Swapping residues in a nanobody against a Zophobas morio 3'-5' exonuclease

The target is a 3'-5' exonuclease from Zophobas morio, possibly just one domain of it.

Target sequence: MSECRMRLRSSVTDEEKLEQIKQKKIKEEEKLNRPFIKYKGKIKYIRDFVECAIACDGLIKLADDAPDVLVVGFDIEWPFSFQTGSGKAALIQISPDLQSCILIQISDLKSLPKGLAVFLAHPKVRITGVNIKNDIRKLSRDFSGFDAERIIENCVDSGVLANKILPVQQRWSMAKLVGYLLKMDISKDNKVRMSKWHVSPLSKEQILYAATDAYASLLLYVTLKEREKSGENKLDP

Starting nanobody, numbered sequentially along the chain: QVQLQESGGGLVQAGGSLRLSCAASGSNSDINLGGWYRQAPGKQREFVAISVGGTTNYAGSVKGRFTISRDNAKNTVYLQMNSLEPEDTAVYYCNVLKGTGLYWGQGTQVTVSA

All structures and binding effects here come from computation, not measurement.

The first variant is L33V/I50M. In the starting binder, Leu33 in CDR1 grazes target Leu182, and Ile50 in CDR2 rests against the same residue. For this binder, the pair is predicted to hinder binding. No reliable pose emerges, so disturbed packing around that leucine is only a guess, and neither swap can be singled out.

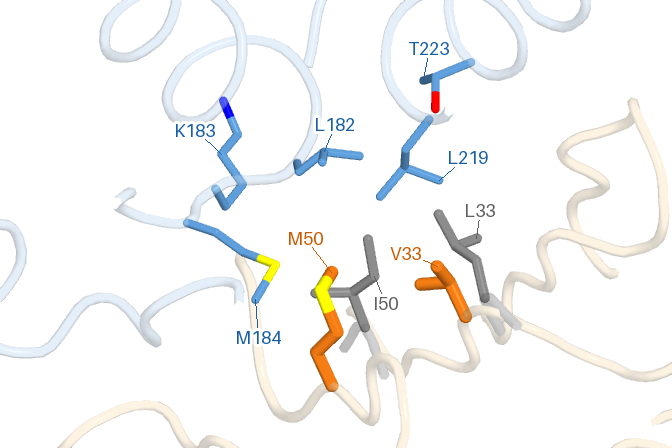
L33V/I50M near target Leu182 and Leu219, with old side chains gray, new ones orange and target residues blue. Dashes in these pictures mark polar contacts in a single prediction; only those that persist from model to model count as bonds in the text.

Consider V52W/L97F/L102K. Binder Val52 in CDR2 sits against target Ile37 and Met184, while Leu97 and Leu102 in CDR3 meet target Leu98 and Glu226, respectively. Relative to the start, still the current lead, predicted affinity is lowered. The new contacts are uncertain, but the larger aromatic side chains may crowd the interface.

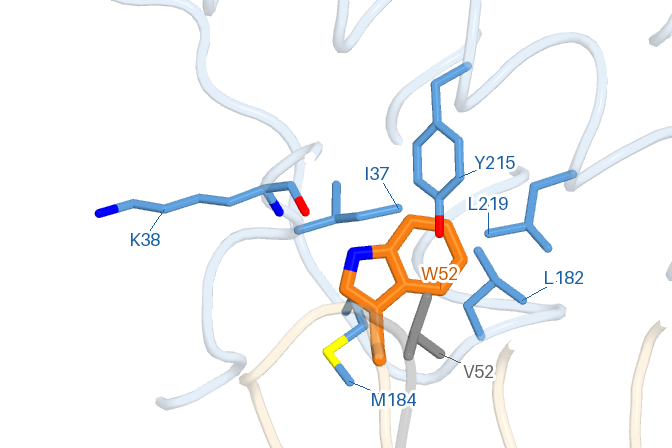
V52W laid onto the earlier pose, near target Ile37, Met184 and Tyr215.

L102N changes only the CDR3 leucine lying against target Glu226. The swap is expected to leave the binder holding the target less tightly. There is no dependable structure, though a short, polar asparagine plausibly covers the carbon portion of that glutamate less well.

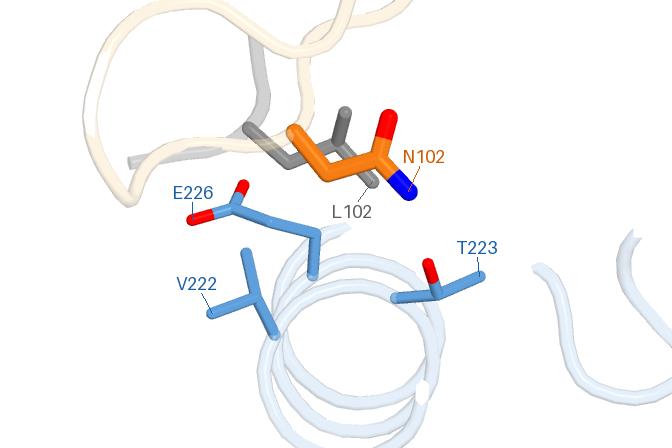
L102N beside target Val222, Thr223 and Glu226.

L97M replaces the CDR3 leucine touching target Leu98 with a longer, unbranched side chain. The L97M form is predicted to grip the target less tightly. Its placement is unresolved, but since both residues are hydrophobic, the loss suggests that size or shape matters here.

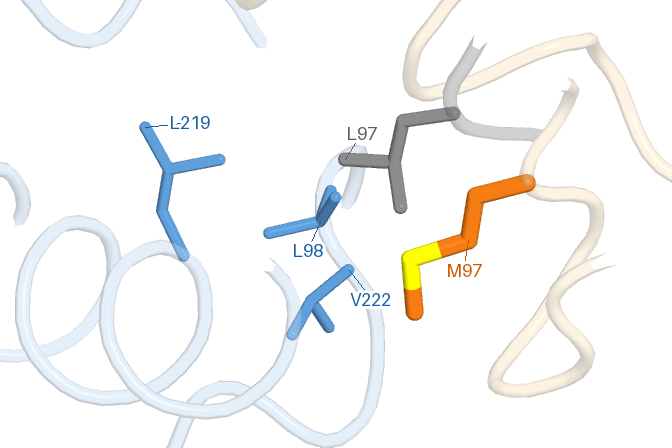
L97M near target Leu98, Leu219 and Val222.

T56A trims a CDR2 threonine that only brushes target Pro35 and Met184. Basically, it pushes computed binding downward. The variant has no trustworthy pose, and those faint original contacts do not explain the loss.

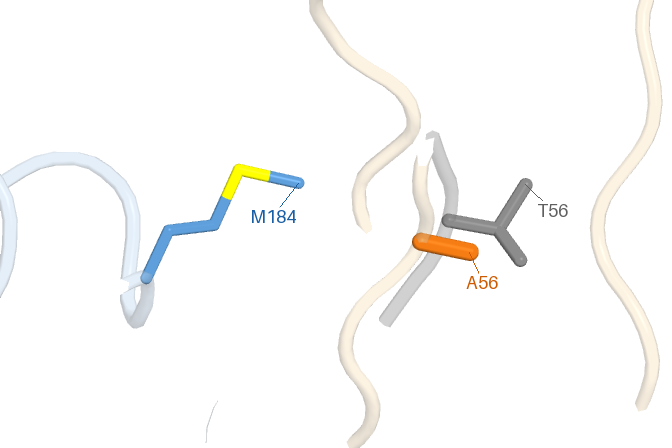
T56A beside target Met184.

G53W puts a large ring on a CDR2 glycine that just reaches target Lys40 and Tyr215. For this binder, the swap helps predicted binding, and it becomes the current lead. Trp53 lies against target Lys40, Gly41 and Tyr215, hydrogen-bonds to that tyrosine, and uses its backbone to bond to the lysine. The indole likely fills space that glycine leaves empty.

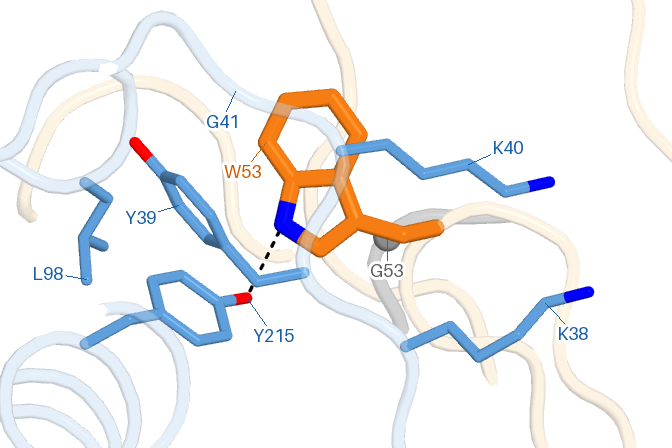
G53W among target Lys40, Gly41 and Tyr215.

Consider N32E, which puts a negative charge on a CDR1 position touching target Leu98. Relative to the current lead, modelled affinity is sharply lowered. No clear pose is available, but holding a carboxylate against a hydrophobic side chain could be costly, because it must shed water to get there.

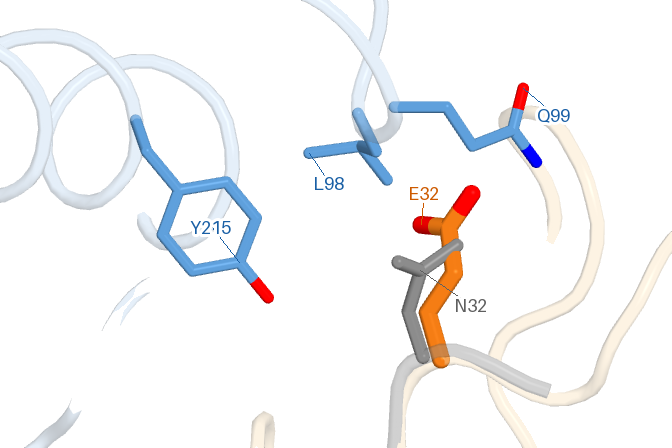
N32E laid onto the earlier pose, near target Leu98, Gln99 and Tyr215.

I50T/W53Q/Y58R alters CDR2, where Ile50 contacts target Leu182, Trp53 engages target Lys40, Gly41 and Tyr215, and Tyr58 skims target Glu30. The combination is expected to leave the binder holding on far less tightly. The new geometry is unknown. Losing hydrophobic bulk at 50 and 53 is a reasonable suspect, although the arginine may contribute.

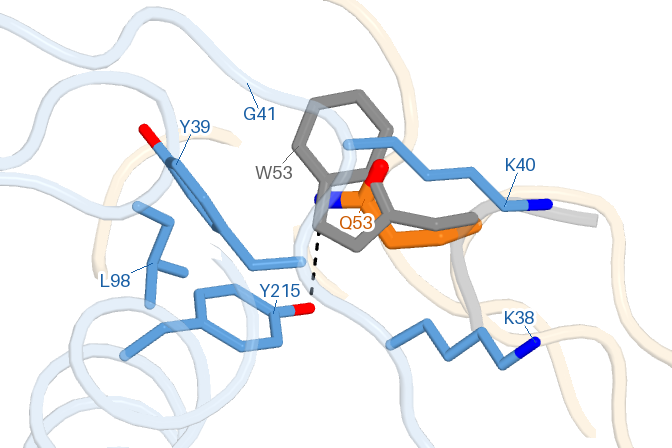
W53Q near target Lys40, Gly41 and Tyr215.

In T55D/G99I/L102Y, the outgoing CDR2 Thr55 leans on target Pro35 and Met184. In CDR3, Gly99 grazes target Leu98 and Leu102 meets target Glu226. This form is predicted to grip the target much less tightly. Without a settled pose, the added charge at 55 and the added bulk in CDR3 both remain possible causes.

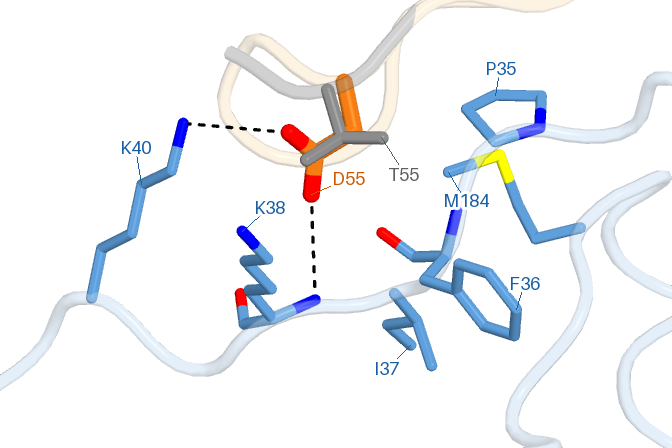
T55D near target Pro35, Phe36 and Met184.

N57Q/T100L/L102N lengthens CDR2 Asn57, which touches target Pro35 and hydrogen-bonds to the backbone of target Lys183. It also replaces CDR3 Thr100, in marginal contact with target Val222, and Leu102, against target Glu226. Basically, the set pushes computed binding steeply downward. The new contacts cannot be assigned. L102N is already unfavorable alone in the starting binder, and glutamine may overshoot the backbone bond.

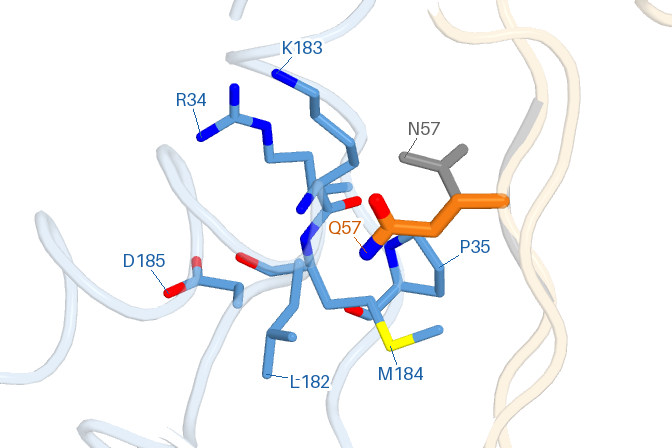
N57Q laid onto the earlier pose, near target Pro35, Lys183 and Met184.

G99K/T100Q puts long polar side chains at CDR3 positions that lightly touch target Leu98 and Val222, respectively. For this binder, the pair is predicted to hinder binding severely. No convincing pose results, and the old contacts explain little. Perhaps the loop needs the backbone freedom of glycine.

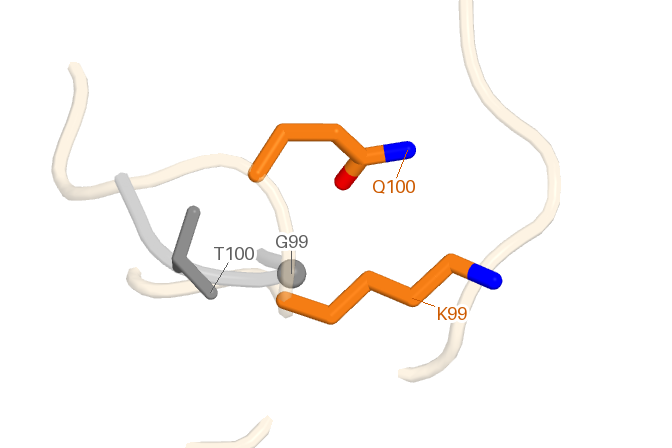
G99K/T100Q, with no target residue near enough to draw.

Consider W53S/T55S/L97A, which shrinks three side chains. Binder Trp53 engages target Lys40, Gly41 and Tyr215, Thr55 contacts target Pro35 and Met184, and Leu97 meets target Leu98. Relative to the current lead, predicted affinity is greatly raised, and all three swaps carry forward.

Ser53 now hydrogen-bonds to the target backbone at Lys38 and Lys40. Ser55 bonds to the backbone of target Phe36 while staying against Met184, and Ala97 only brushes target Leu98 and Leu219. Elsewhere, the backbone of binder Asp30 gains a hydrogen bond to target Gln99, Leu33 settles against target Leu219, and Asn57 reaches target Met184. The smaller residues may let the loops seat more closely, but no single swap can take the credit.

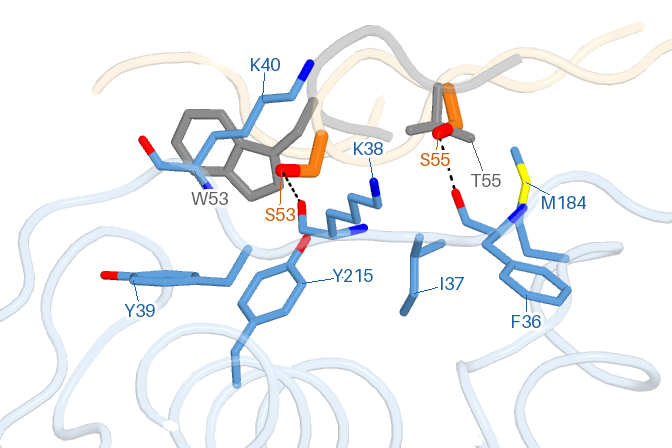
W53S and T55S near target Phe36, Lys38, Lys40 and Met184.

S53W/L102M restores the CDR2 tryptophan in place of the serine bonded to the target backbone at Lys38 and Lys40. It also replaces CDR3 Leu102, which now lies along target Val222, Thr223 and Glu226. The pair is expected to leave the binder holding the target more tightly, and this variant becomes the current lead.

Trp53 spreads across target Tyr39, Lys40, Gly41, Gln99 and Tyr215, while Met102 keeps the leucine's partners. Binder Val52 gains contact with target Tyr215, and Asn57 loses target Met184. Broad ring contact plausibly outweighs the lost serine bonds, which would agree with G53W, though the methionine may also contribute.

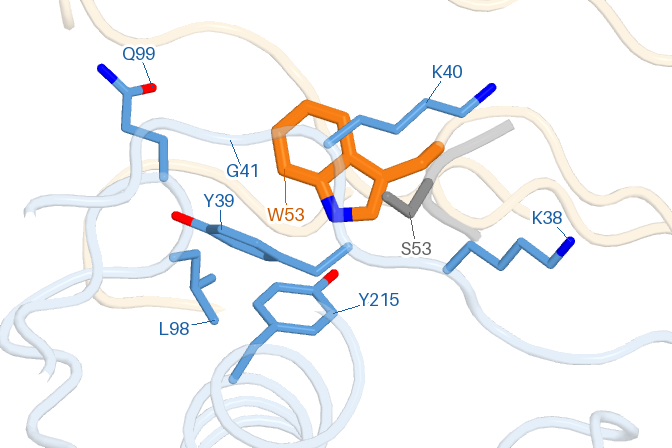
S53W among target Tyr39, Lys40, Gly41, Gln99 and Tyr215.

N57E replaces the CDR2 asparagine that still touches target Pro35 and bonds to the backbone of target Lys183. The N57E form is predicted to grip the target far less tightly. Glu57 makes no consistent contact with the target. Glutamate is longer and its charged side chain cannot donate a hydrogen bond, so losing the backbone bond is a likely cause.

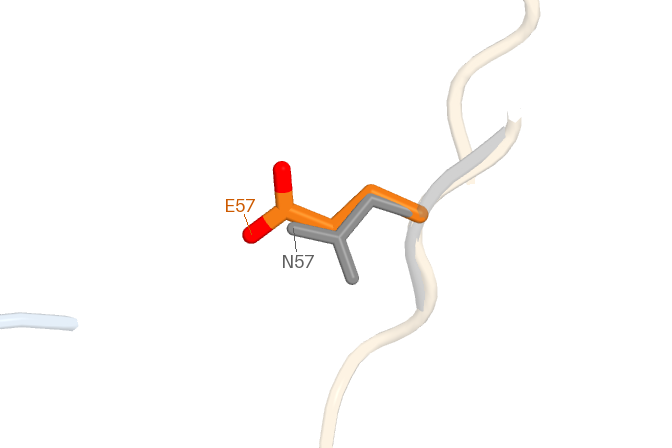
N57E with the old binder laid onto the new pose and no target residue near enough to draw.

V52E/G54S changes CDR2 on both sides of Trp53. Val52 nestles against target Ile37, Met184 and Tyr215, and Gly54 skims target Lys40. Basically, the pair pushes modelled binding far downward. The pose is uncertain, but glutamate would suit that hydrophobic patch poorly, and serine may restrict the loop.

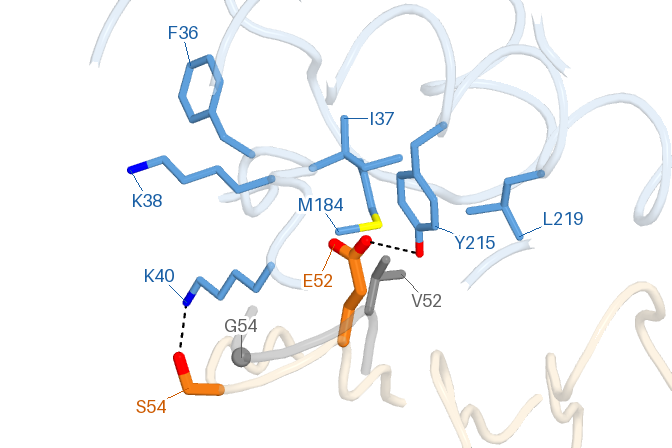
V52E/G54S near target Ile37, Lys40, Met184 and Tyr215.

The best design overall carries G53W/T55S/L97A/L102M. It is predicted to bind far better than the start, and its interface is modelled with confidence.

Final sequence: QVQLQESGGGLVQAGGSLRLSCAASGSNSDINLGGWYRQAPGKQREFVAISVWGSTNYAGSVKGRFTISRDNAKNTVYLQMNSLEPEDTAVYYCNVAKGTGMYWGQGTQVTVSA

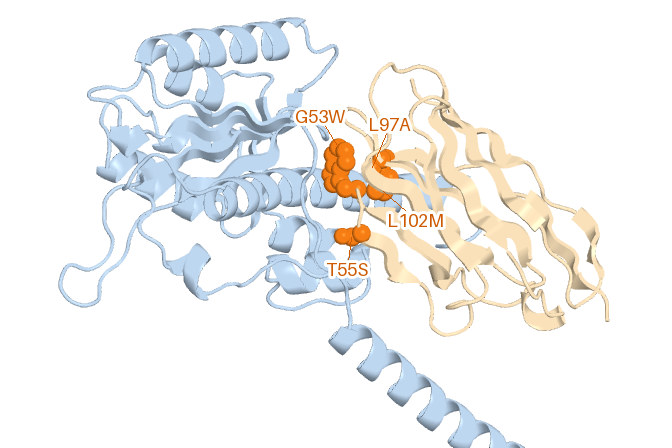
The whole final complex, with the target pale blue, the binder pale orange and the side chains changed from the start as orange spheres.

The predictions favor a binder anchored through CDR2, with tryptophan at 53 against target Tyr215 and the Tyr39 to Gly41 loop. That is the only gain isolated by a single swap. Around it, they favor keeping hydrophobic Ile50 on target Leu182 and Val52 on target Ile37, Met184 and Tyr215, with short polar Ser55 and Asn57 bonding to the target backbone.

In the best model, CDR1 adds a neutral Asn32, now hydrogen-bonded to target Tyr215, and Leu33 against target Leu219. CDR3 supplies a small Ala97, a Gly99 that bonds backbone to backbone with target Leu98, and a flexible hydrophobic Met102 along the target helix at Val222, Thr223 and Glu226.

The predictions argue most directly against glutamate at binder positions 32 and 57, alanine at 56, methionine at 97 and asparagine at 102. Acidic residues at 52 or 55 and large ones at 99 or 100 also look unfavorable, although that evidence comes only from combined swaps.